The binder, a nanobody, covers a patch of helices and loops on a bacterial protein with a MerR-type helix-turn-helix domain. This surface mixes arginines and lysines with aromatic and aliphatic side chains. All structures and outcomes here come from computational prediction, not measurement.

Target sequence: MKSFFTPKEVARIIDISYRQIQYWDKTNFIKPSYRRKSKYRLYTFTDLFQLKISKVLRKHGFSIQKLRTTIENLRKLLPQVNHPLIELTFLIDEHKILVFNGDVVMDEKAGESYIKFRVKNLRTEVDSIYPSVETSSFISENRVSFG

Starting nanobody, numbered sequentially rather than by an antibody scheme: QVQLVESGGGLVQAGDSLRLSCAASGRTSLLYVMAWFRQAPGKEREFVAAINLDYGSTYYADSVRGRFTISKDNAKNTVNLRMNSLKSEDTAIYYCAATDLDLEDIDEIKRNMVYWGQGTQVTVSS

A model of the two together, with the target as the first chain:
């Protein structure tokens, strides 16, 4: 699975400009986890997730100050979770971040107060843009039909 | 590439109102902020007003607060500047500007405009 992303790939997946990506790095909001040859930014999937959340929260009316605080809190929370990131669902409002293992079903009114992020959905978006070329021969040779 | 085209400038008398429009074309889906600046003869270009295109938040220089109103047309990537109670001091070339950075701070907005229009003349006679 694709786990590292250039700024060009981030821009395509998240749908923000290259300048916006650089601005967030230079202002210490969301930085790439790695730099190749001191120059080329590389974002991990976790970095990409923070970028996706940031765009979505802004669209839902978070001020920039509140957004930065929320992402910092998210960043502090992630190392404390005992499950793989891909299995998590986040519910976020202006006051708190709730983390669940697996999907969450909410009634309509409760859902309007929280913004829901299922991490699998971002993985699906990435794979649709950059499909993995996996061992297709393994699948085709060993499994002729999945009826 | 983004292209900005201003319209609506002209000659008016003090106390009159005028409406400027700025239409953005090209790769406008990445734009977050559109703004108006102005430059009077012999002066530096100064910030007038800005609007965040997603949230509608508006920002004004102190010299125009309460007299000018910036607004957006979501369907056309067009922003308008309605200028009421015009004074001779408002005489300037008015420039539309835009950025692909998502900003809420006036100082950041002033420093981060990337695209500029050609300008439209507003003249306020006494």
């Amino acid at each position: 699975m694709k786990s590292f992303f250039t700024p060009k790939e981030v821009a395509r997946i998240i749908d923000i400009s290259y300048r916006q990506i650089q601005y967030w790095d230079k202002t210490n909001f969301i930085k790439p986890s790695y730099r190749r040859k001191s120059k080329y930014r590389l974002y991990t999937f976790t970095d990409l997730f923070q970028l996706k959340i940031s765009k979505v929260l802004r669209k839902h009316g978070f001020s920039i100050q509140k957004l930065r605080t929320t992402i910092e809190n998210l960043r502090k929370l992630l190392p404390q979770v005992n499950h793989p990131l891909i299995e998590l669902t986040f519910l976020i409002d202006e006051h708190k971040i709730l983390v669940f293992n697996g999907d969450v079903v909410m009634d309509e009114k409760a859902g309007e107060s929280y913004i829901k992020f299922r991490v699998k959905n971002l993985r699906t978006e990435v794979d649709s843009i950059y499909p993995s070329v996996e061992t297709s021969s393994f699948i085709s040779e060993n499994r002729v039909s999945f009826g | 590439q983004v292209q900005l085209v201003e319209s609506g400038g002209g000659l008016v008398q003090a106390g009159d109102s005028l409406r400027l429009s700025c239409a953005a074309s090209g790769r406008t889906s990445l734009l977050y902020v559109m703004a108006w600046f102005r430059q009077a003869p012999g002066k530096e270009r100064e910030f007038v007003a800005a609007i965040n295109l997603d949230y509608g938040s508006t920002y004004y220089a102190d010299s125009v607060r309460g007299r000018f109103t910036i607004s957006k047309d979501n369907a056309k990537n067009t922003v308008n500047l309605r200028m009421n109670s015009l004074k001779s001091e408002d005489t300037a070339i008015y420039y539309c500007a835009a950025t692909d950075l998502d900003l809420e701070d006036i100082d950041e907005i002033k420093r981060n405009m990337v695209y500029w229009g050609q300008g439209t003349q507003v003249t306020v006679s006494s």

Each design mutates the best sequence so far, called the parent sequence.

## Glutamine at 55

Is the Y55Q design predicted to outperform the starting sequence? Yes, it is. In the binder's CDR2, Tyr55 packs on target Arg58 and hydrogen-bonds to its backbone. Gln55 keeps both contacts, adds hydrogen bonds to the Arg58 side chain and Phe62 backbone, and lies against Gly61. A slim, flexible amide probably fits this helix end better than a ring. Y55Q is carried forward.

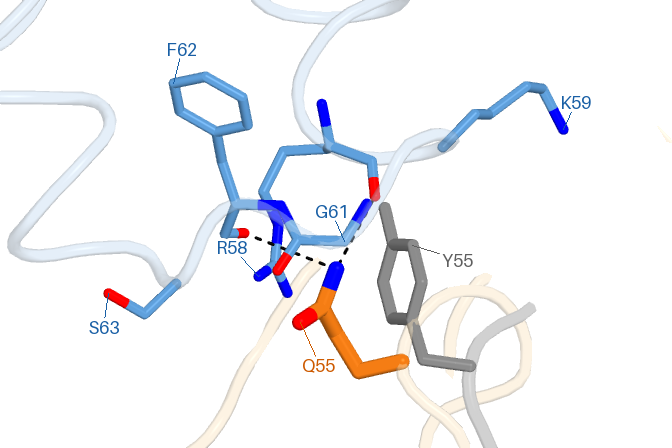
Y55Q near target Arg58, Gly61 and Phe62, with the old side chain gray, the new one orange and target residues blue. The close-ups each come from a single predicted structure, whose polar contacts are dashed; a bond that most other predictions lack is treated as absent in the text.

## Alanine at 108

What consequence does E108A have for binding? Predicted binding weakens. Glu108 in CDR3 hydrogen-bonds to target Tyr23, which alanine only grazes. Binder Asp54 also loses its packing on target Lys59, so the missing hydrogen bond may not be the whole cause.

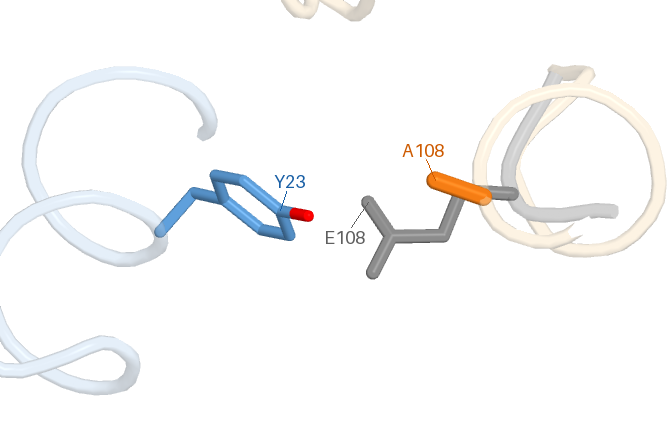
E108A beside target Tyr23.

## Positions 32 and 114

Does Y32N+V114Q hurt or help? It hurts modelled binding. In CDR1, Tyr32 brushes target Ile16, Gln20 and Lys55, while asparagine brushes only Gln20. In CDR3, Gln114 packs and hydrogen-bonds on target Arg19, which valine scarcely reaches, but Asp54 slips off Lys59. A new hydrogen bond does not guarantee a better design.

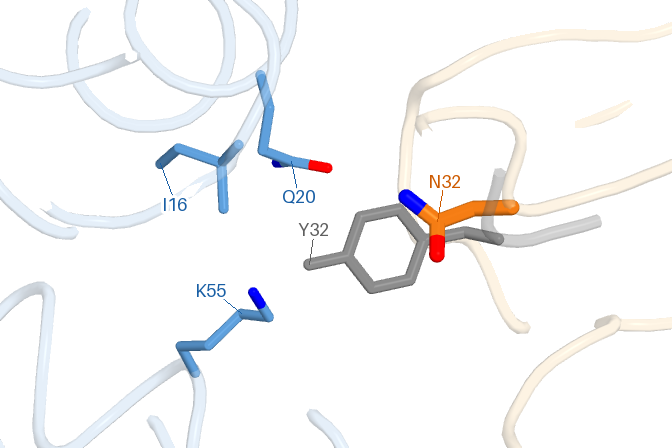
Y32N near target Ile16, Gln20 and Lys55.

## Positions 30 and 104

What is the verdict on L30R+E104D? It is favorable, with stronger binding predicted. Where Leu30 in CDR1 packs on target Ile16, arginine also covers Asp15 and Ser17, salt-bridges Asp15 and hydrogen-bonds to the Ala11 backbone. Asp104 in CDR3 keeps the salt bridge to target Arg58 and gains a hydrogen bond to the Ile64 backbone. This design cannot separate their contributions, and both join the parent sequence.

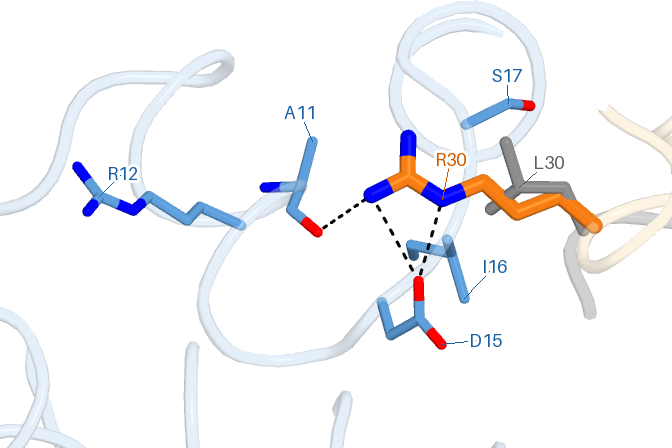
L30R near target Ala11, Asp15, Ile16 and Ser17.

## Proline at 103

Does the L103P design lose or gain affinity? It is predicted to lose a great deal. Leu103 in CDR3 rests on target Tyr23, whereas proline leaves that ring and only skims Arg58 and Ile64. Binder Asp100 also stops packing on target Arg19. Proline probably both removes a hydrophobic contact and distorts the loop.

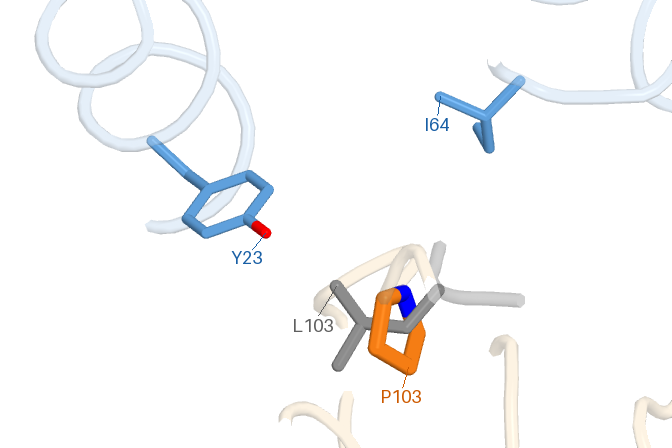
L103P near target Tyr23 and Ile64.

## Positions 30 and 55

Does R30L+Q55D outperform the parent sequence? No, they are predicted to perform alike. Leu30 gives up the salt bridge to target Asp15, but binder Arg27 forms one instead. Asp55 trades glutamine's hydrogen bonds for a salt bridge to target Arg58, while Asp104 loses its own. These exchanges may roughly cancel, and the parent sequence stays.

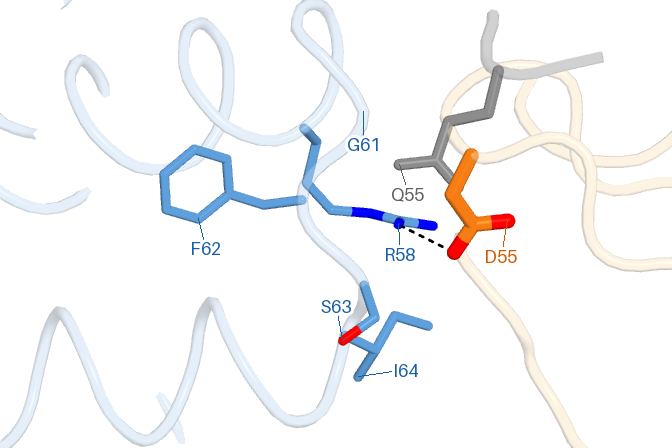
Q55D near target Arg58, Gly61 and Phe62.

## Glycine at 30

What does R30G do to binding? The computed binding is about the same, so Arg30 stays. Glycine makes no lasting contact, abandoning target Ala11, Asp15, Ile16 and Ser17. Arginine's many interactions therefore seem to add little, perhaps because an exposed salt bridge competes with water.

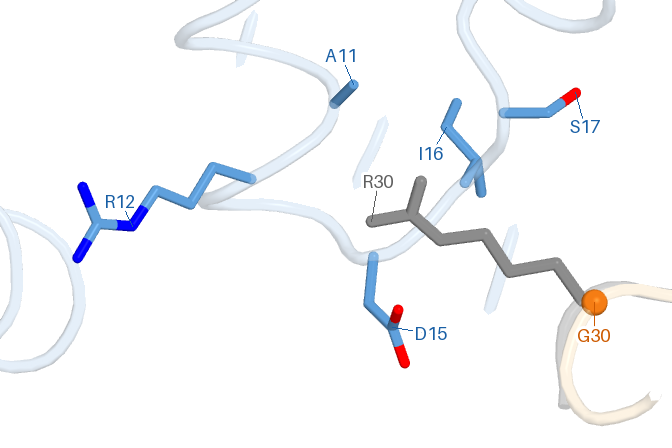
R30G near target Ala11, Asp15, Ile16 and Ser17.

## Isoleucines at 101 and 102

Does L101I+D102I hurt or help? It hurts, according to the prediction. In CDR3, Ile101 packs on target Arg19, Gln20 and Tyr23 just as leucine does. Ile102 keeps the backbone hydrogen bond to Gln20 and packs on Gln20, Trp24, Arg58 and Ile64, but lacks aspartate's salt bridge to Arg58. Extra packing may not repay the lost charge, though branching at 101 could also matter.

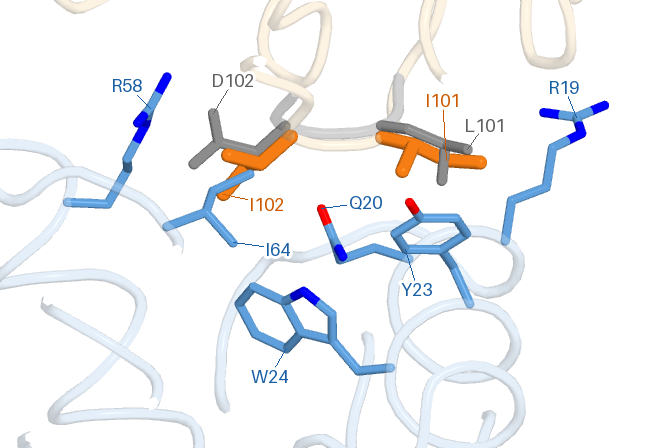
L101I+D102I among target Arg19, Gln20, Tyr23, Trp24, Arg58 and Ile64.

## Charges at 101 and 102

What is the verdict on L101R+D102E? It is strongly unfavorable, with much weaker binding predicted. The design cannot be placed reliably on the target, so its contacts are unknown. Arginine would bring positive charge to leucine's seat beside target Arg19, and glutamate would lengthen the acid that pairs with Arg58. Either could be disruptive.

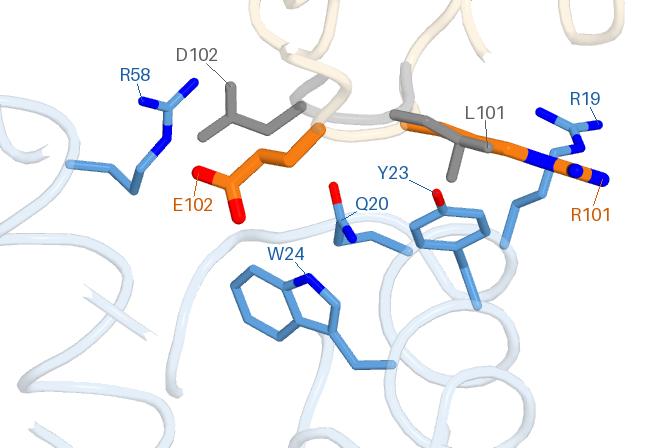
L101R+D102E laid onto the parent sequence's pose, near target Arg19, Gln20, Tyr23 and Arg58.

## Position 108 revisited

Does E108A lose or gain affinity now that the parent sequence carries Arg30 and Asp104? Neither is predicted, and Glu108 stays. The hydrogen bond to target Tyr23 disappears again, but this time binder Asp54 gains packing on target Lys59. The value of Glu108 seems to depend on the rest of the binder.

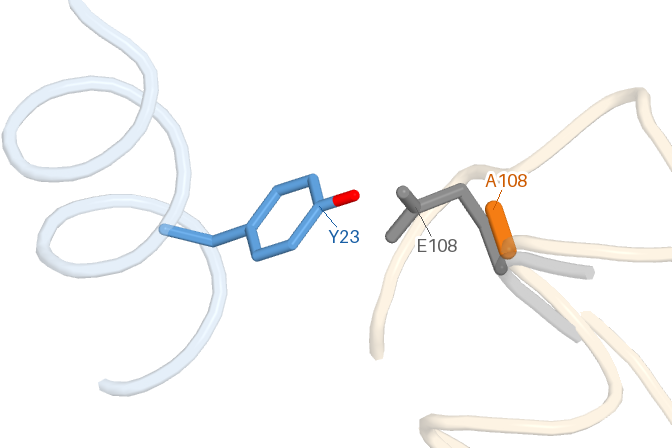
E108A next to target Tyr23.

## Positions 55 and 104

Does Q55Y+D104M outperform the parent sequence? No, it is predicted to fall far short. Tyr55 hardly reaches target Arg58 and loses glutamine's hydrogen bonds to Arg58, Gly61 and Phe62. Met104 still packs on target Ile64, but without aspartate's bond to that backbone or its salt bridge to Arg58. Losing polar partners for Arg58 from both loops probably compounds the damage.

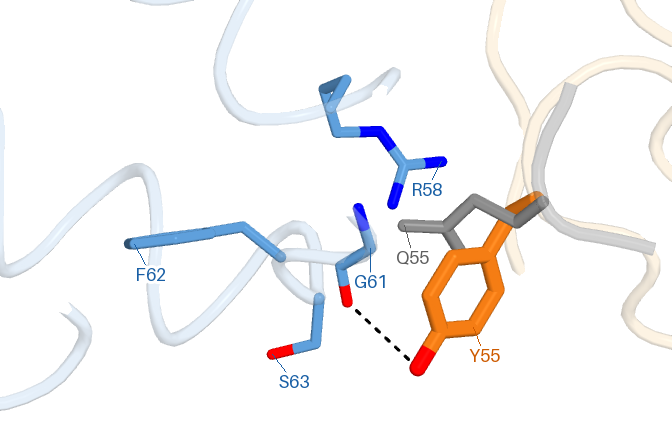
Q55Y near target Arg58, Gly61 and Phe62.

## Positions 100 and 101

What consequence does D100E+L101H have? Modelled binding becomes much weaker. Asp100 in CDR3 hydrogen-bonds through its side chain to target Ser17 and salt-bridges Arg19. Glutamate loses both, keeping only packing and a backbone hydrogen bond. His101 retains target Arg19 and Tyr23 but lets go of Gln20. This stretch seems sensitive to length and shape, even with the acid preserved.

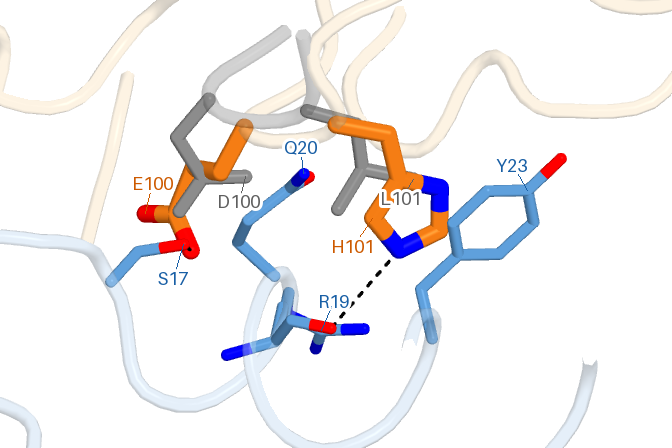
D100E+L101H near target Ser17, Arg19, Gln20 and Tyr23.

## Positions 55 and 114

Does Q55T+V114Y hurt or help? Neither, in the prediction, so the parent sequence stands. Thr55 packs on target Arg58 without glutamine's hydrogen bonds, and Tyr114 packs on target Arg19, as valine does in the parent sequence. Unless the larger ring compensates, those hydrogen bonds are dispensable, and glutamine's advantage may lie in being less bulky than tyrosine.

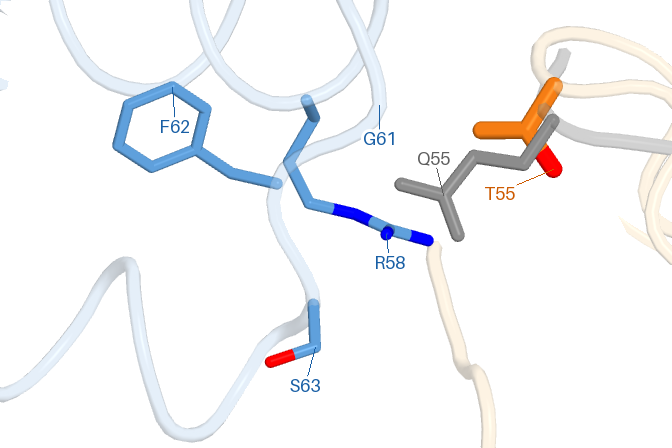
Q55T near target Arg58, Gly61 and Phe62.

## Serine at 104

What is the verdict on D104S? It is unfavorable, with weaker binding expected. Serine loses aspartate's salt bridge to target Arg58 and its hydrogen bond to the Ile64 backbone, making only glancing contact with Ile64. This lone mutation suggests that the position needs an acid's charge, reach or both.

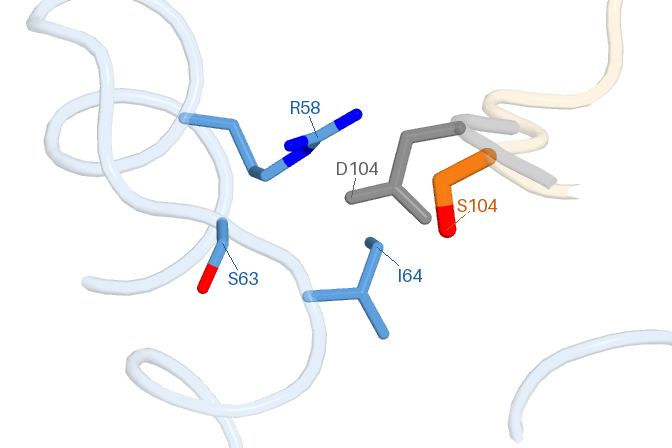
D104S near target Arg58, Ser63 and Ile64.

## Positions 52 and 104

Does the N52H+D104E design lose or gain affinity? It gains predicted affinity. In CDR2, Asn52 barely meets target Arg58, whereas histidine hydrogen-bonds to it, and Gln55 gives up its bond to that side chain. Glu104 keeps aspartate's interactions and adds packing on Arg58. Longer side chains may enclose the arginine better, though neither mutation can be credited alone. Both are carried forward.

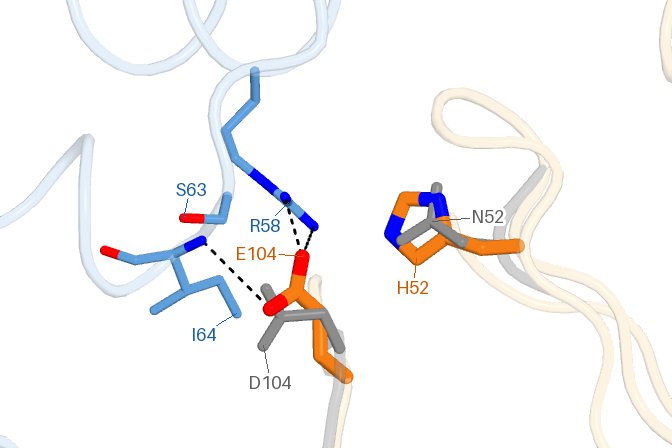
N52H+D104E near target Arg58, Ser63 and Ile64.

## Positions 101 and 104

Does L101Q+E104Y outperform the parent sequence? No, it is predicted to do far worse. No trustworthy binding pose emerges, so there are no new contacts to read. The mutations remove both the leucine lying against target Arg19, Gln20 and Tyr23 and an acid paired with Arg58, plausibly weakening both anchors at once.

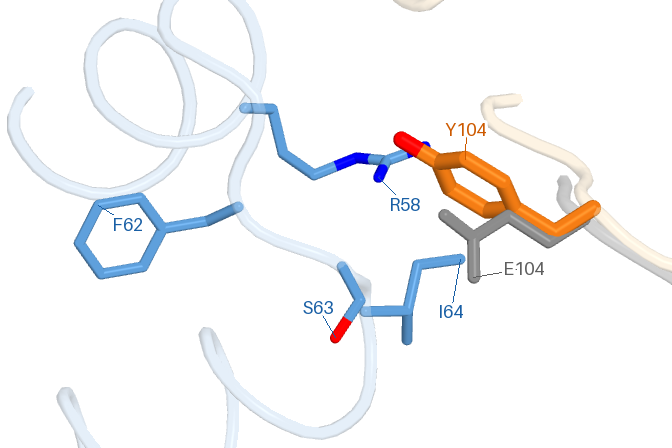
E104Y laid onto the parent sequence's pose, near target Arg58, Phe62 and Ile64.

## Positions 54 and 100

What does D54P+D100G do to binding? It becomes much weaker in the model. Pro54 in CDR2 still packs on target Lys59 but lacks aspartate's salt bridge. Gly100 keeps only a backbone hydrogen bond to target Ser17, losing Arg19 altogether. Besides removing charge pairs, proline and glycine may reshape their loops.

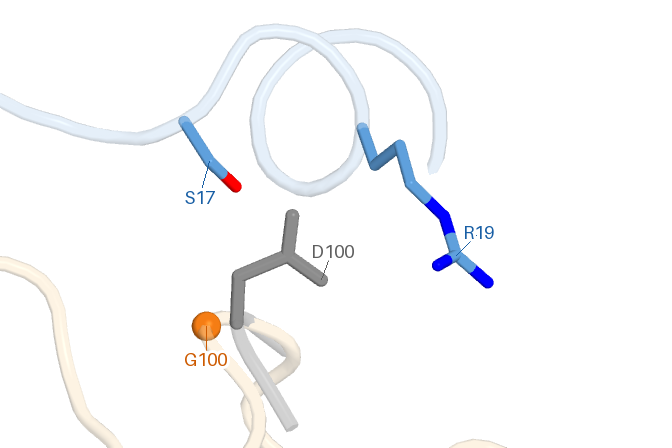
D100G near target Ser17 and Arg19.

## What this target wants

The best design carries L30R+N52H+Y55Q, with position 104 back at glutamate. It is predicted to bind far better than the starting nanobody, with a confidently modelled interface.

Final sequence: QVQLVESGGGLVQAGDSLRLSCAASGRTSRLYVMAWFRQAPGKEREFVAAIHLDQGSTYYADSVRGRFTISKDNAKNTVNLRMNSLKSEDTAIYYCAATDLDLEDIDEIKRNMVYWGQGTQVTVSS

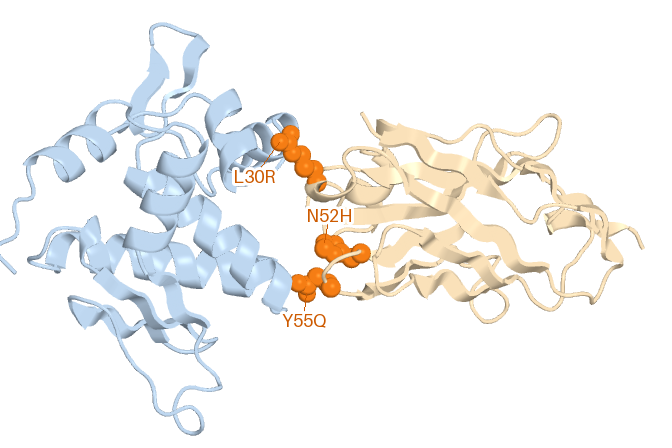
The final complex, with the target pale blue, the binder pale orange and side chains that differ from the start as orange spheres.

The predictions favor an interface carried by binder positions 100 to 104. They prefer a short acid at 100 for target Ser17 and Arg19, leucines at 101 and 103 against Tyr23, aspartate at 102 for Arg58, and either acid at 104 for Arg58 and the Ile64 backbone. The evidence at 100 to 102 comes only from paired mutations.

In CDR2, they favor a polar side chain smaller than tyrosine at 55. The best design also offers His52 to target Arg58 and Asp54 to Lys59, though neither is tested alone. Position 30 is tolerant despite its many contacts, and Glu108 matters only in some backgrounds.

The predictions argue against removing the acids that face target Arg19 and Arg58, placing polar or positive side chains at 101, and putting proline at 103.